The surface this binder covers is a mostly helical, arginine-rich patch on a cyclic nucleotide-binding domain protein from Burkholderiales. The binder, an 80-residue minibinder, lies against it with its second and third helices.

Target sequence: MLSSTTDADRRAVLGIAAGFAPVSDADFAPLLQALEGRDLAAGEALLHAGQADAREFFVLSGLVRLSVGDAQGREVTLGFCAGPCVLPPSITRTRDGHSRIDATALEPSRVAGFDAALLTATMLRHPAVQRWGDAVLRGELLRKADREWQLAALPAAERLALLREAMPGLEQRVAHRLIASYLGVTPVTLSRLRRQLGT

Starting binder sequence: MLEEIDRLVAKYTEKARLTGGSARLLKRVRNEWEDELFAMLKAARAEGRVKDNEEFSRYYDYANDRYFAREDRIFEEAHR

In silico complex, binder last:
């Protein structure tokens, strides 16, 4: 599962990281040295619910779906991570060192990651990395709060419009039943909303 | 494309009939339909038989309208 990273992988990680807070190669060096890459085929799981998980991940390319299963085996989509981006911090998706979610590549994807404990240790030694880690957590908190508000307060047509704005072209990258799951509607309802809003 | 879509609709209409109108089983068939439809159109897009995202959406919506209508009839007939 583990593989070495390339210079391109490390540059991609730094590019993603810069979107959150200023951080130099030198500040990130302990993390970059520990970085492990993985290629995922379409349909391949990065994480299974219940699996031991204490890693932080970057999605360097491709598209990863986050989901949970209910007691009847039905899957509910929590989100889509279209690279280049971060996977949500492990604290938001784990309990007692184990993943609470499935993470599955929807198309060929490359991810890179390191131990969450190494990130913690690096943050203690490097104030710029501390600020970066805080910015990532703050960004994730804001994203989750916005999604909660959208689900609670907005009609489904407006939620689809916001998704199109946030992730243009997703409807041609992802099977629509997964988009319907993300929006909290049935596939039939999504088909109707798409006609309302146009392509 | 339309012939491929019509064949796919016919295939999944038959699978839906075999459920006897069970809501649980129809949902499973619907998921398979969505997955296979998406895969077919994505392959056609890659091969140049679907030229852009707008055409992809038109075929996808056309296909869903036809299949969902068939599924609805099967469900209604089973629960009358």
């Amino acid at each position: 599962m583990l593989s070495s990273t390339t210079d391109a992988d490390r540059r991609a990680v730094l590019g993603i990281a810069a979107g959150f807070a200023p951080v130099s190669d030198a500040d990130f060096a302990p993390l970059l040295q520990a970085l492990e890459g993985r290629d995922l085929a379409a349909g391949e799981a990065l994480l299974h619910a219940g699996q031991a998980d204490a890693r932080e991940f970057f999605v360097l390319s491709g598209l990863v779906r986050l989901s949970v299963g209910d007691a009847q085996g039905r899957e509910v989509t929590l989100g889509f991570c279209a690279g280049p981006c971060v996977l949500p911090p492990s604290i938001t998706r784990t309990r007692d060192g184990h993943s609470r979610i499935d993470a599955t590549a929807l198309e060929p994807s490359r991810v890179a990651g390191f131990d969450a404990a190494l990130l913690t240790a690096t943050m203690l030694r490097h104030p710029a990395v501390q600020r970066w880690g805080d910015a990532v957590l703050r960004g994730e908190l804001l994203r989750k709060a916005d999604r909660e508000w959208q689900l609670a307060a907005l009609p489904a047509a407006e939620r689809l419009a916001l998704l199109r704005e946030a992730m243009p072209g997703l409807e041609q990258r992802v099977a629509h039943r997964l988009i319907a799951s993300y929006l909290g509607v049935t596939p039939v309802t999504l088909s109707r909303l798409r006609r309302q809003l146009g392509t | 494309m339309l012939e491929e879509i019509d064949r796919l609709v016919a295939k999944y209409t038959e699978k839906a009939r075999l459920t006897g109108g069970s809501a649980r089983l129809l949902k499973r068939v619907r998921n398979e339909w969505e997955d296979e439809l998406f895969a077919m159109l994505k392959a056609a897009r890659a091969e140049g038989r679907v030229k852009d995202n707008e055409e992809f959406s038109r075929y996808y919506d056309y296909a869903n309208d036809r299949y969902f209508a068939r599924e609805d009839r099967i469900f209604e007939e089973a629960h009358r």

The structures and effects described here are computational: a prediction, not an assay, decides each outcome. Every variant carries one swap in the binder and is compared with the baseline, the best design up to that point.

Is predicted binding to the target diminished in the p.Lys27Glu variant?

Result: No, it is predicted to be greatly enhanced. Lys27, on the binder's second helix, holds a positive charge close to the target's Arg74. Glutamate instead packs against that arginine and forms a salt bridge with it. Turning repulsion into attraction probably explains the gain, even though the binder's Phe38 loses contact with the target's Gln172. This variant becomes the baseline.

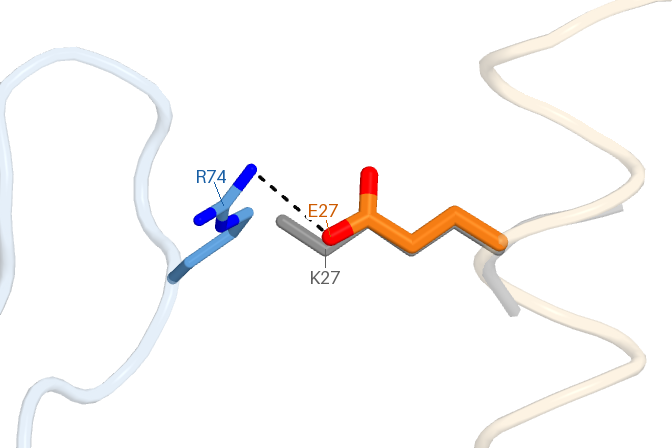
The p.Lys27Glu swap beside the target's Arg74, with the old side chain in gray, the new one in orange and target residues in blue. The close-ups each come from a single predicted structure, whose polar contacts are dashed; the text goes by what most predictions agree on, which may be fewer bonds.

Before p.Arg30Glu goes on an order sheet, is it expected to hurt binding?

Result: Yes, predicted binding suffers badly. Arg30, also on the second helix, rests against the target's Pro187, whereas glutamate only grazes Pro187 and Val188. These nonpolar residues offer an acid no charge partner, and arginine's length or positive charge may suit the spot better. The baseline keeps Arg30.

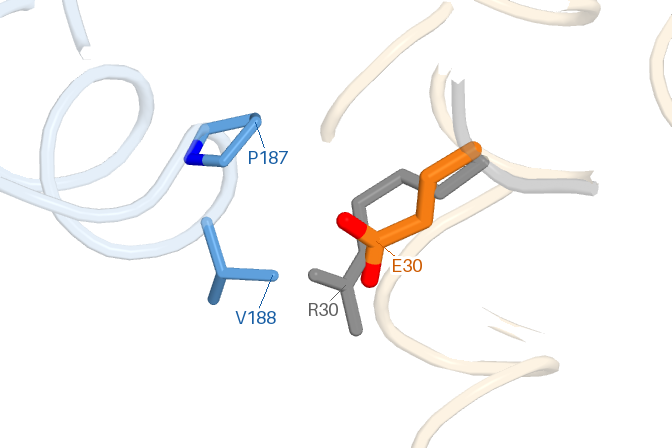
The p.Arg30Glu swap with the target's Pro187 and Val188.

Does p.Asp72Glu make this a weaker binder in the model?

Result: No, it makes a stronger predicted binder. Position 72 lies on the binder's third helix, and neither side chain has a lasting contact with the target, so contacts do not explain the gain. Glutamate generally suits helices better than aspartate and may steady the fold. Glu72 joins Glu27 in the baseline.

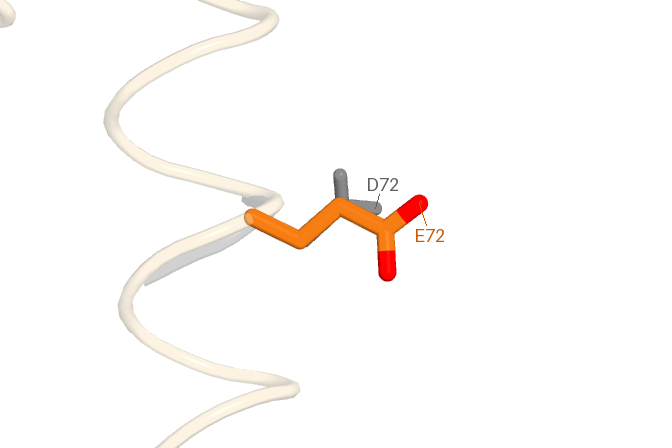
The p.Asp72Glu swap, with no target residue near enough to be drawn.

Is modelled binding diminished in the p.Phe68Met variant?

Result: Yes, the model has it diminished. Phe68, on the third helix, lies against the target's Pro187, Val188 and Ser191, while methionine makes no consistent contact. Other contacts rearrange too: the binder's Glu34 gains a salt bridge to the target's Arg177, but the binder's Arg30 leaves the target's Pro187. A flat, rigid ring seems to cover this patch better than a flexible chain. Phe68 stays.

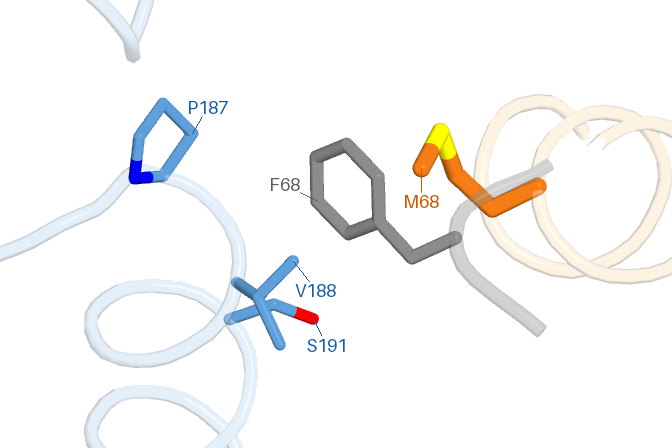
The p.Phe68Met swap with the target's Pro187, Val188 and Ser191.

Should anyone ordering p.Tyr60Leu expect it to hurt binding?

Result: Yes, a large loss is predicted. In the baseline, Tyr60 on the third helix both packs against the target's His176 and hydrogen-bonds to its backbone. Leucine still touches His176, but its side chain cannot make that bond. The missing hydroxyl and ring probably cost more than new contacts from the binder's Phe38 and Lys42 return. The swap is dropped.

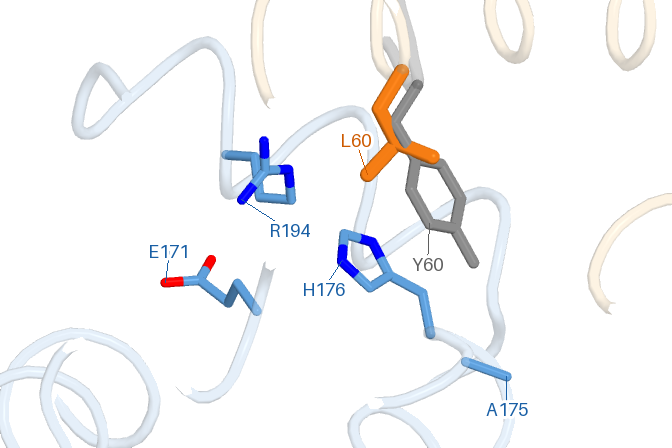
The p.Tyr60Leu swap among the target's Glu171, Ala175, His176 and Arg194.

Does p.Asn53Tyr make the design a weaker predicted binder?

Result: Yes, weaker in the prediction. Asn53, on the third helix, sits against the target's Gln172. Tyrosine keeps that contact and reaches the target's Glu171, adding packing and a hydrogen bond. However, the binder's Ser57 loses its hydrogen bond to Gln172, which suggests that the bulkier side chain unsettles a useful polar arrangement. Asn53 remains.

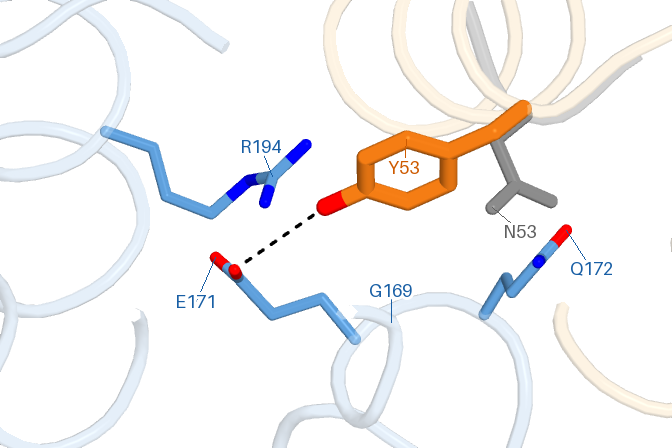
The p.Asn53Tyr swap near the target's Gly169, Glu171, Gln172 and Arg194.

Is computed binding diminished in the p.Glu71Pro variant?

Result: Yes, computed binding falls sharply. Neither residue holds on to the target, but position 71 is within the third helix, where proline cannot donate the usual backbone hydrogen bond. A distorted helix is the likely reason the binder shifts on the target. Despite some new contacts, the binder's Arg30 comes off the target's Pro187, and its Ser57 and Tyr60 lose hydrogen bonds to the target's Arg194 and His176, respectively. The baseline stands.

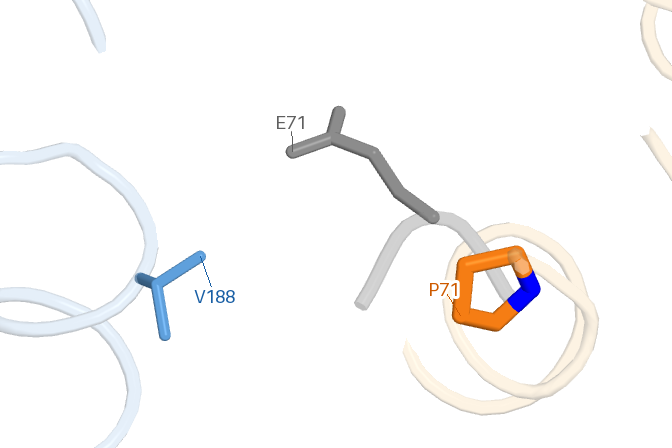
The p.Glu71Pro swap with the target's Val188.

Before p.Phe38Trp is ordered, does the model say it hurts binding?

Result: Yes, modelled binding suffers greatly. Phe38, on the second helix, nestles against the target's Arg173, Val174 and Ala175. Tryptophan keeps these contacts and adds the target's Gln172. Yet the binder's Glu34 loses its hydrogen bond to the backbone of the target's Arg177, and the binder's Phe56 parts from Gln172. The larger ring may fit poorly and displace its neighbours. Phe38 is kept.

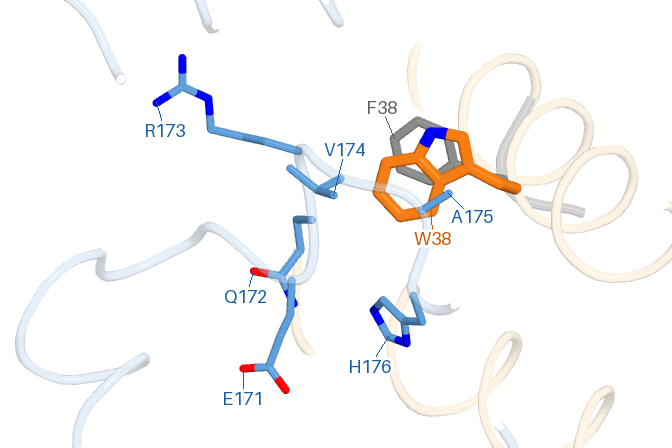
The p.Phe38Trp swap along the target's stretch from Glu171 to His176.

Does p.Phe38Leu make for a weaker binder in the prediction?

Result: Yes, a much weaker predicted binder. Leucine touches the same target residues as phenylalanine, and the binder's Asn31 and Lys42 even gain hydrogen bonds, so the contacts alone do not account for the loss. Since both a larger and a smaller hydrophobic residue fare badly, the site appears to favor phenylalanine's particular size and shape. The baseline is unchanged.

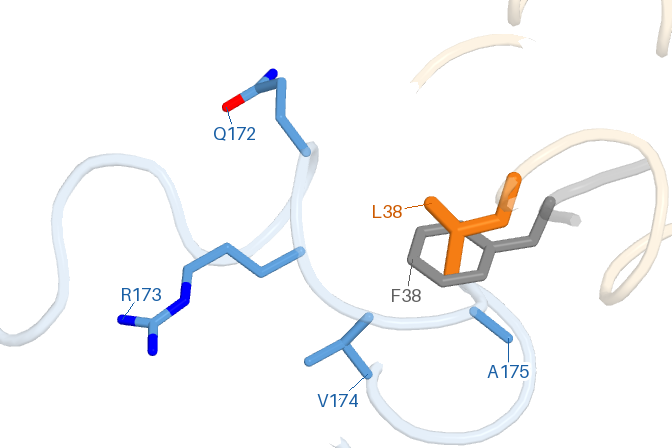
The p.Phe38Leu swap with the target's Gln172, Arg173, Val174 and Ala175.

Is predicted binding diminished in the p.Glu34Tyr variant?

Result: Yes, it is predicted to be severely diminished. Glu34, on the second helix, packs against the target's Arg177 and hydrogen-bonds to its backbone. With tyrosine, the model finds no reliable placement for the binder, so no new contacts can be trusted. A bulky, uncharged ring is plausibly a poor substitute for an acid so near the target's main chain. The swap is set aside.

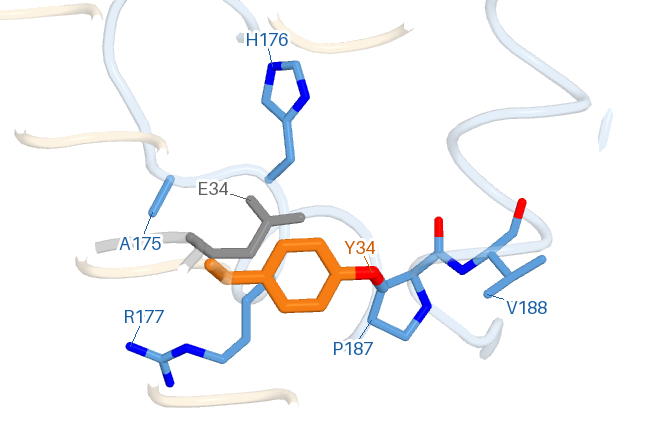
The p.Glu34Tyr swap with the target's Ala175, His176, Arg177, Pro187 and Val188.

With p.Asp61Thr up for ordering, is it expected to hurt binding?

Result: Yes, predicted binding suffers. Asp61, on the third helix, forms a salt bridge with the target's Arg194. Threonine hydrogen-bonds to that arginine and touches the target's Arg195, but carries no charge. Beside two arginines, a neutral hydroxyl is probably worth less than a carboxylate. Asp61 stays.

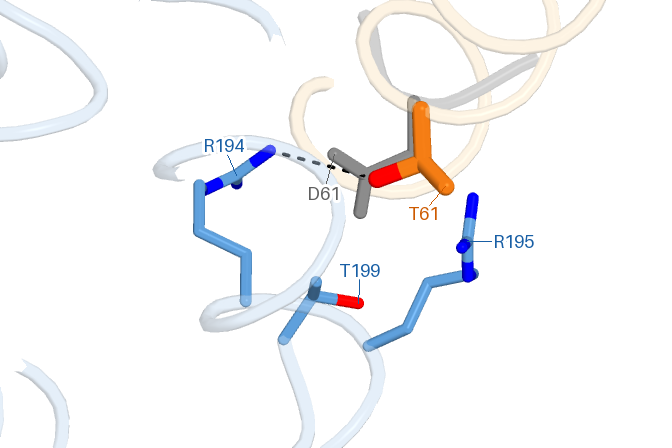
The p.Asp61Thr swap with the target's Arg194, Arg195 and Thr199.

Does p.Arg24Asn make this a weaker binder, as computed?

Result: No, computed binding is essentially unchanged. Arg24, on the second helix, is another positive charge near the target's Arg74. Asparagine removes that charge but scarcely reaches the arginine. Unlike the swap at position 27, it creates no salt bridge, which may be why nothing is gained. The baseline keeps Arg24.

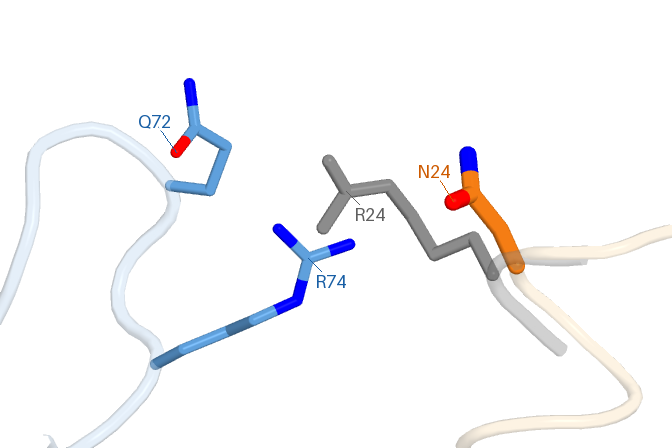
The p.Arg24Asn swap near the target's Gln72 and Arg74.

Is modelled binding diminished in the p.Phe56His variant?

Result: No, in the model it is about the same. Phe56, on the third helix, leans on the target's Gln172, and histidine does likewise. A smaller, more polar ring seems to serve equally well against this polar side chain. With no advantage, the swap is not carried forward.

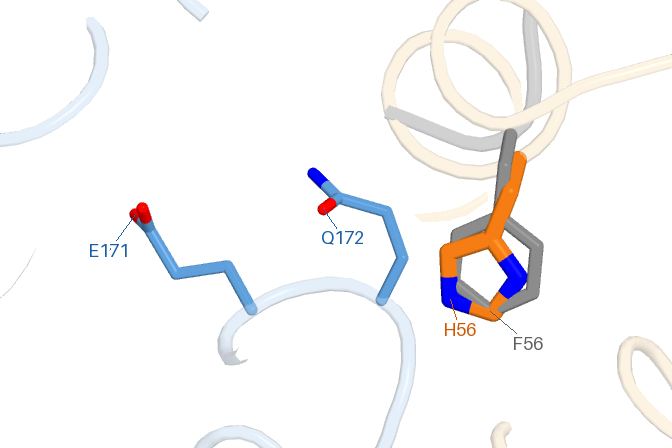
The p.Phe56His swap with the target's Glu171 and Gln172.

Before p.Arg30Tyr reaches an order sheet, is it predicted to hurt binding?

Result: Yes, the predicted loss is large. Tyrosine packs on the target's Pro187 just as arginine does. Elsewhere, the binder's Glu34 and Phe38 gain contacts, while its Tyr60 loses the hydrogen bond to the target's His176 backbone. Touching Pro187 is apparently not enough. Together with the glutamate variant, this hints that arginine's charge or long, flexible shape matters. Arg30 remains.

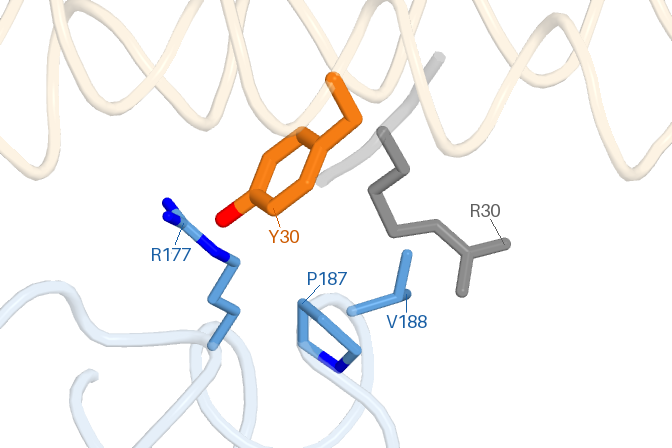
The p.Arg30Tyr swap with the target's Arg177, Pro187 and Val188.

Does p.Glu34Ile make the design a weaker binder in the model?

Result: Yes, a far weaker predicted binder. The binder adopts a different pose, in which Ile34 meets the target's Ile91 and Leu137 instead of Arg177. Isoleucine's side chain cannot hydrogen-bond to the target's backbone. As with tyrosine, losing the acid here seems to remove an anchor for the original pose. The swap is discarded.

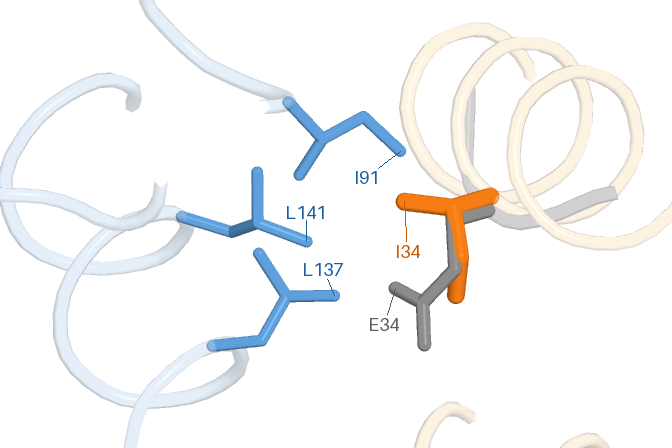
The p.Glu34Ile swap, with the old binder laid onto the new pose, beside the target's Ile91, Leu137 and Leu141.

Is computed binding diminished in the p.Glu34Asp variant?

Result: No, computed binding is enhanced. Aspartate keeps the negative charge on a shorter side chain. Where glutamate engages the target's Arg177, aspartate packs against both His176 and Arg177 and hydrogen-bonds to the backbone of each. The shorter reach probably places the carboxylate better against this stretch of main chain. Asp34 enters the baseline.

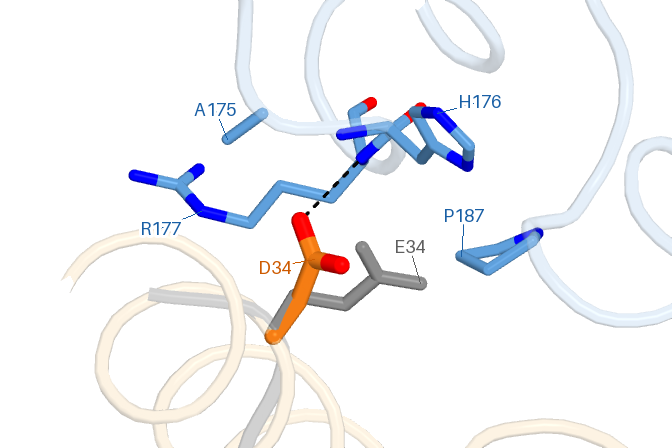
The p.Glu34Asp swap with the target's Ala175, His176, Arg177 and Pro187.

Should someone ordering p.Phe68Tyr expect it to hurt binding?

Result: No, it is predicted to be essentially neutral. Tyrosine covers the target's Pro187, Val188 and Ser191 as phenylalanine does, and its hydroxyl brings no evident benefit. Set beside the methionine variant, this suggests that the aromatic ring is what counts. Phe68 stays.

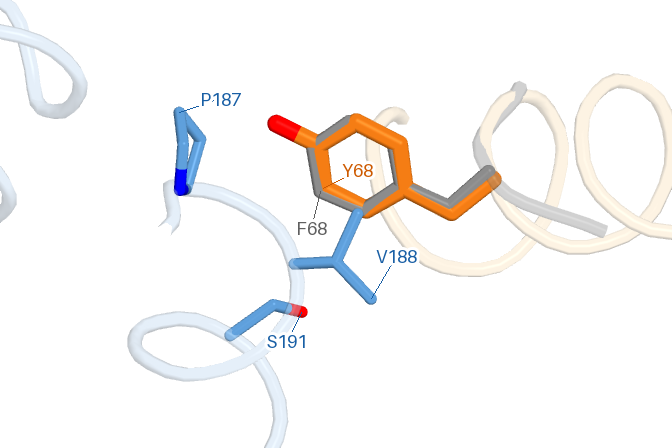
The p.Phe68Tyr swap with the target's Pro187, Val188 and Ser191.

The best design overall is p.Lys27Glu + p.Glu34Asp + p.Asp72Glu. Its interface is modelled with confidence, and it is predicted to bind far better than the starting design.

Final binder sequence: MLEEIDRLVAKYTEKARLTGGSARLLERVRNEWDDELFAMLKAARAEGRVKDNEEFSRYYDYANDRYFAREERIFEEAHR

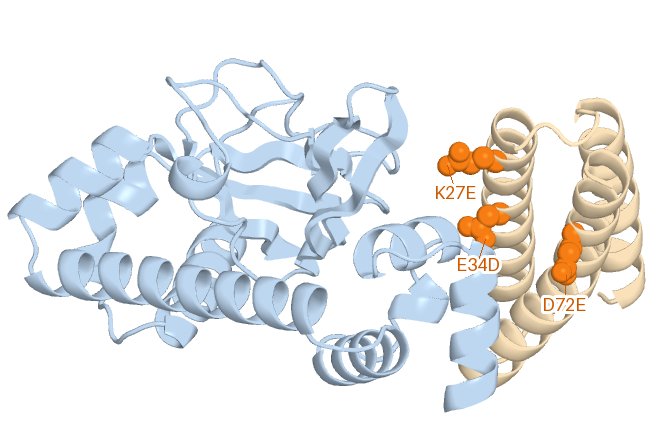
The whole final complex, with the target in pale blue, the binder in pale orange and the side chains that differ from the start as orange spheres.

Against this target, the predictions favor well-placed acids facing its arginines: the binder's Glu27 opposite the target's Arg74, and its Asp61 opposite Arg194. The binder's Asp35 and Asp65 also form salt bridges, with the target's Arg177 and Arg195, though no swap tests them. Binder position 34 does best with a short acid that bonds to the backbone of the target's His176 and Arg177.

The predictions also favor aromatic rings matched to their sites: phenylalanine at binder position 38 against the target's Arg173 to Ala175, tyrosine at 60 against its His176, and either residue at 68 over its Pro187, Val188 and Ser191. The binder's Arg30 and Asn53 are worth keeping, and glutamate is preferred at 72 despite making no lasting contact. Positions 24 and 56 tolerate the swaps tried.

The changes to avoid, according to the predictions, are an acid or tyrosine at 30, tyrosine or isoleucine at 34, a larger or smaller hydrophobic residue at 38, added bulk at 53, loss of the ring at 60 or 68, loss of the charge at 61, and proline within the third helix. Extra contacts are a poor guide on their own, since several variants gain them and still lose predicted binding.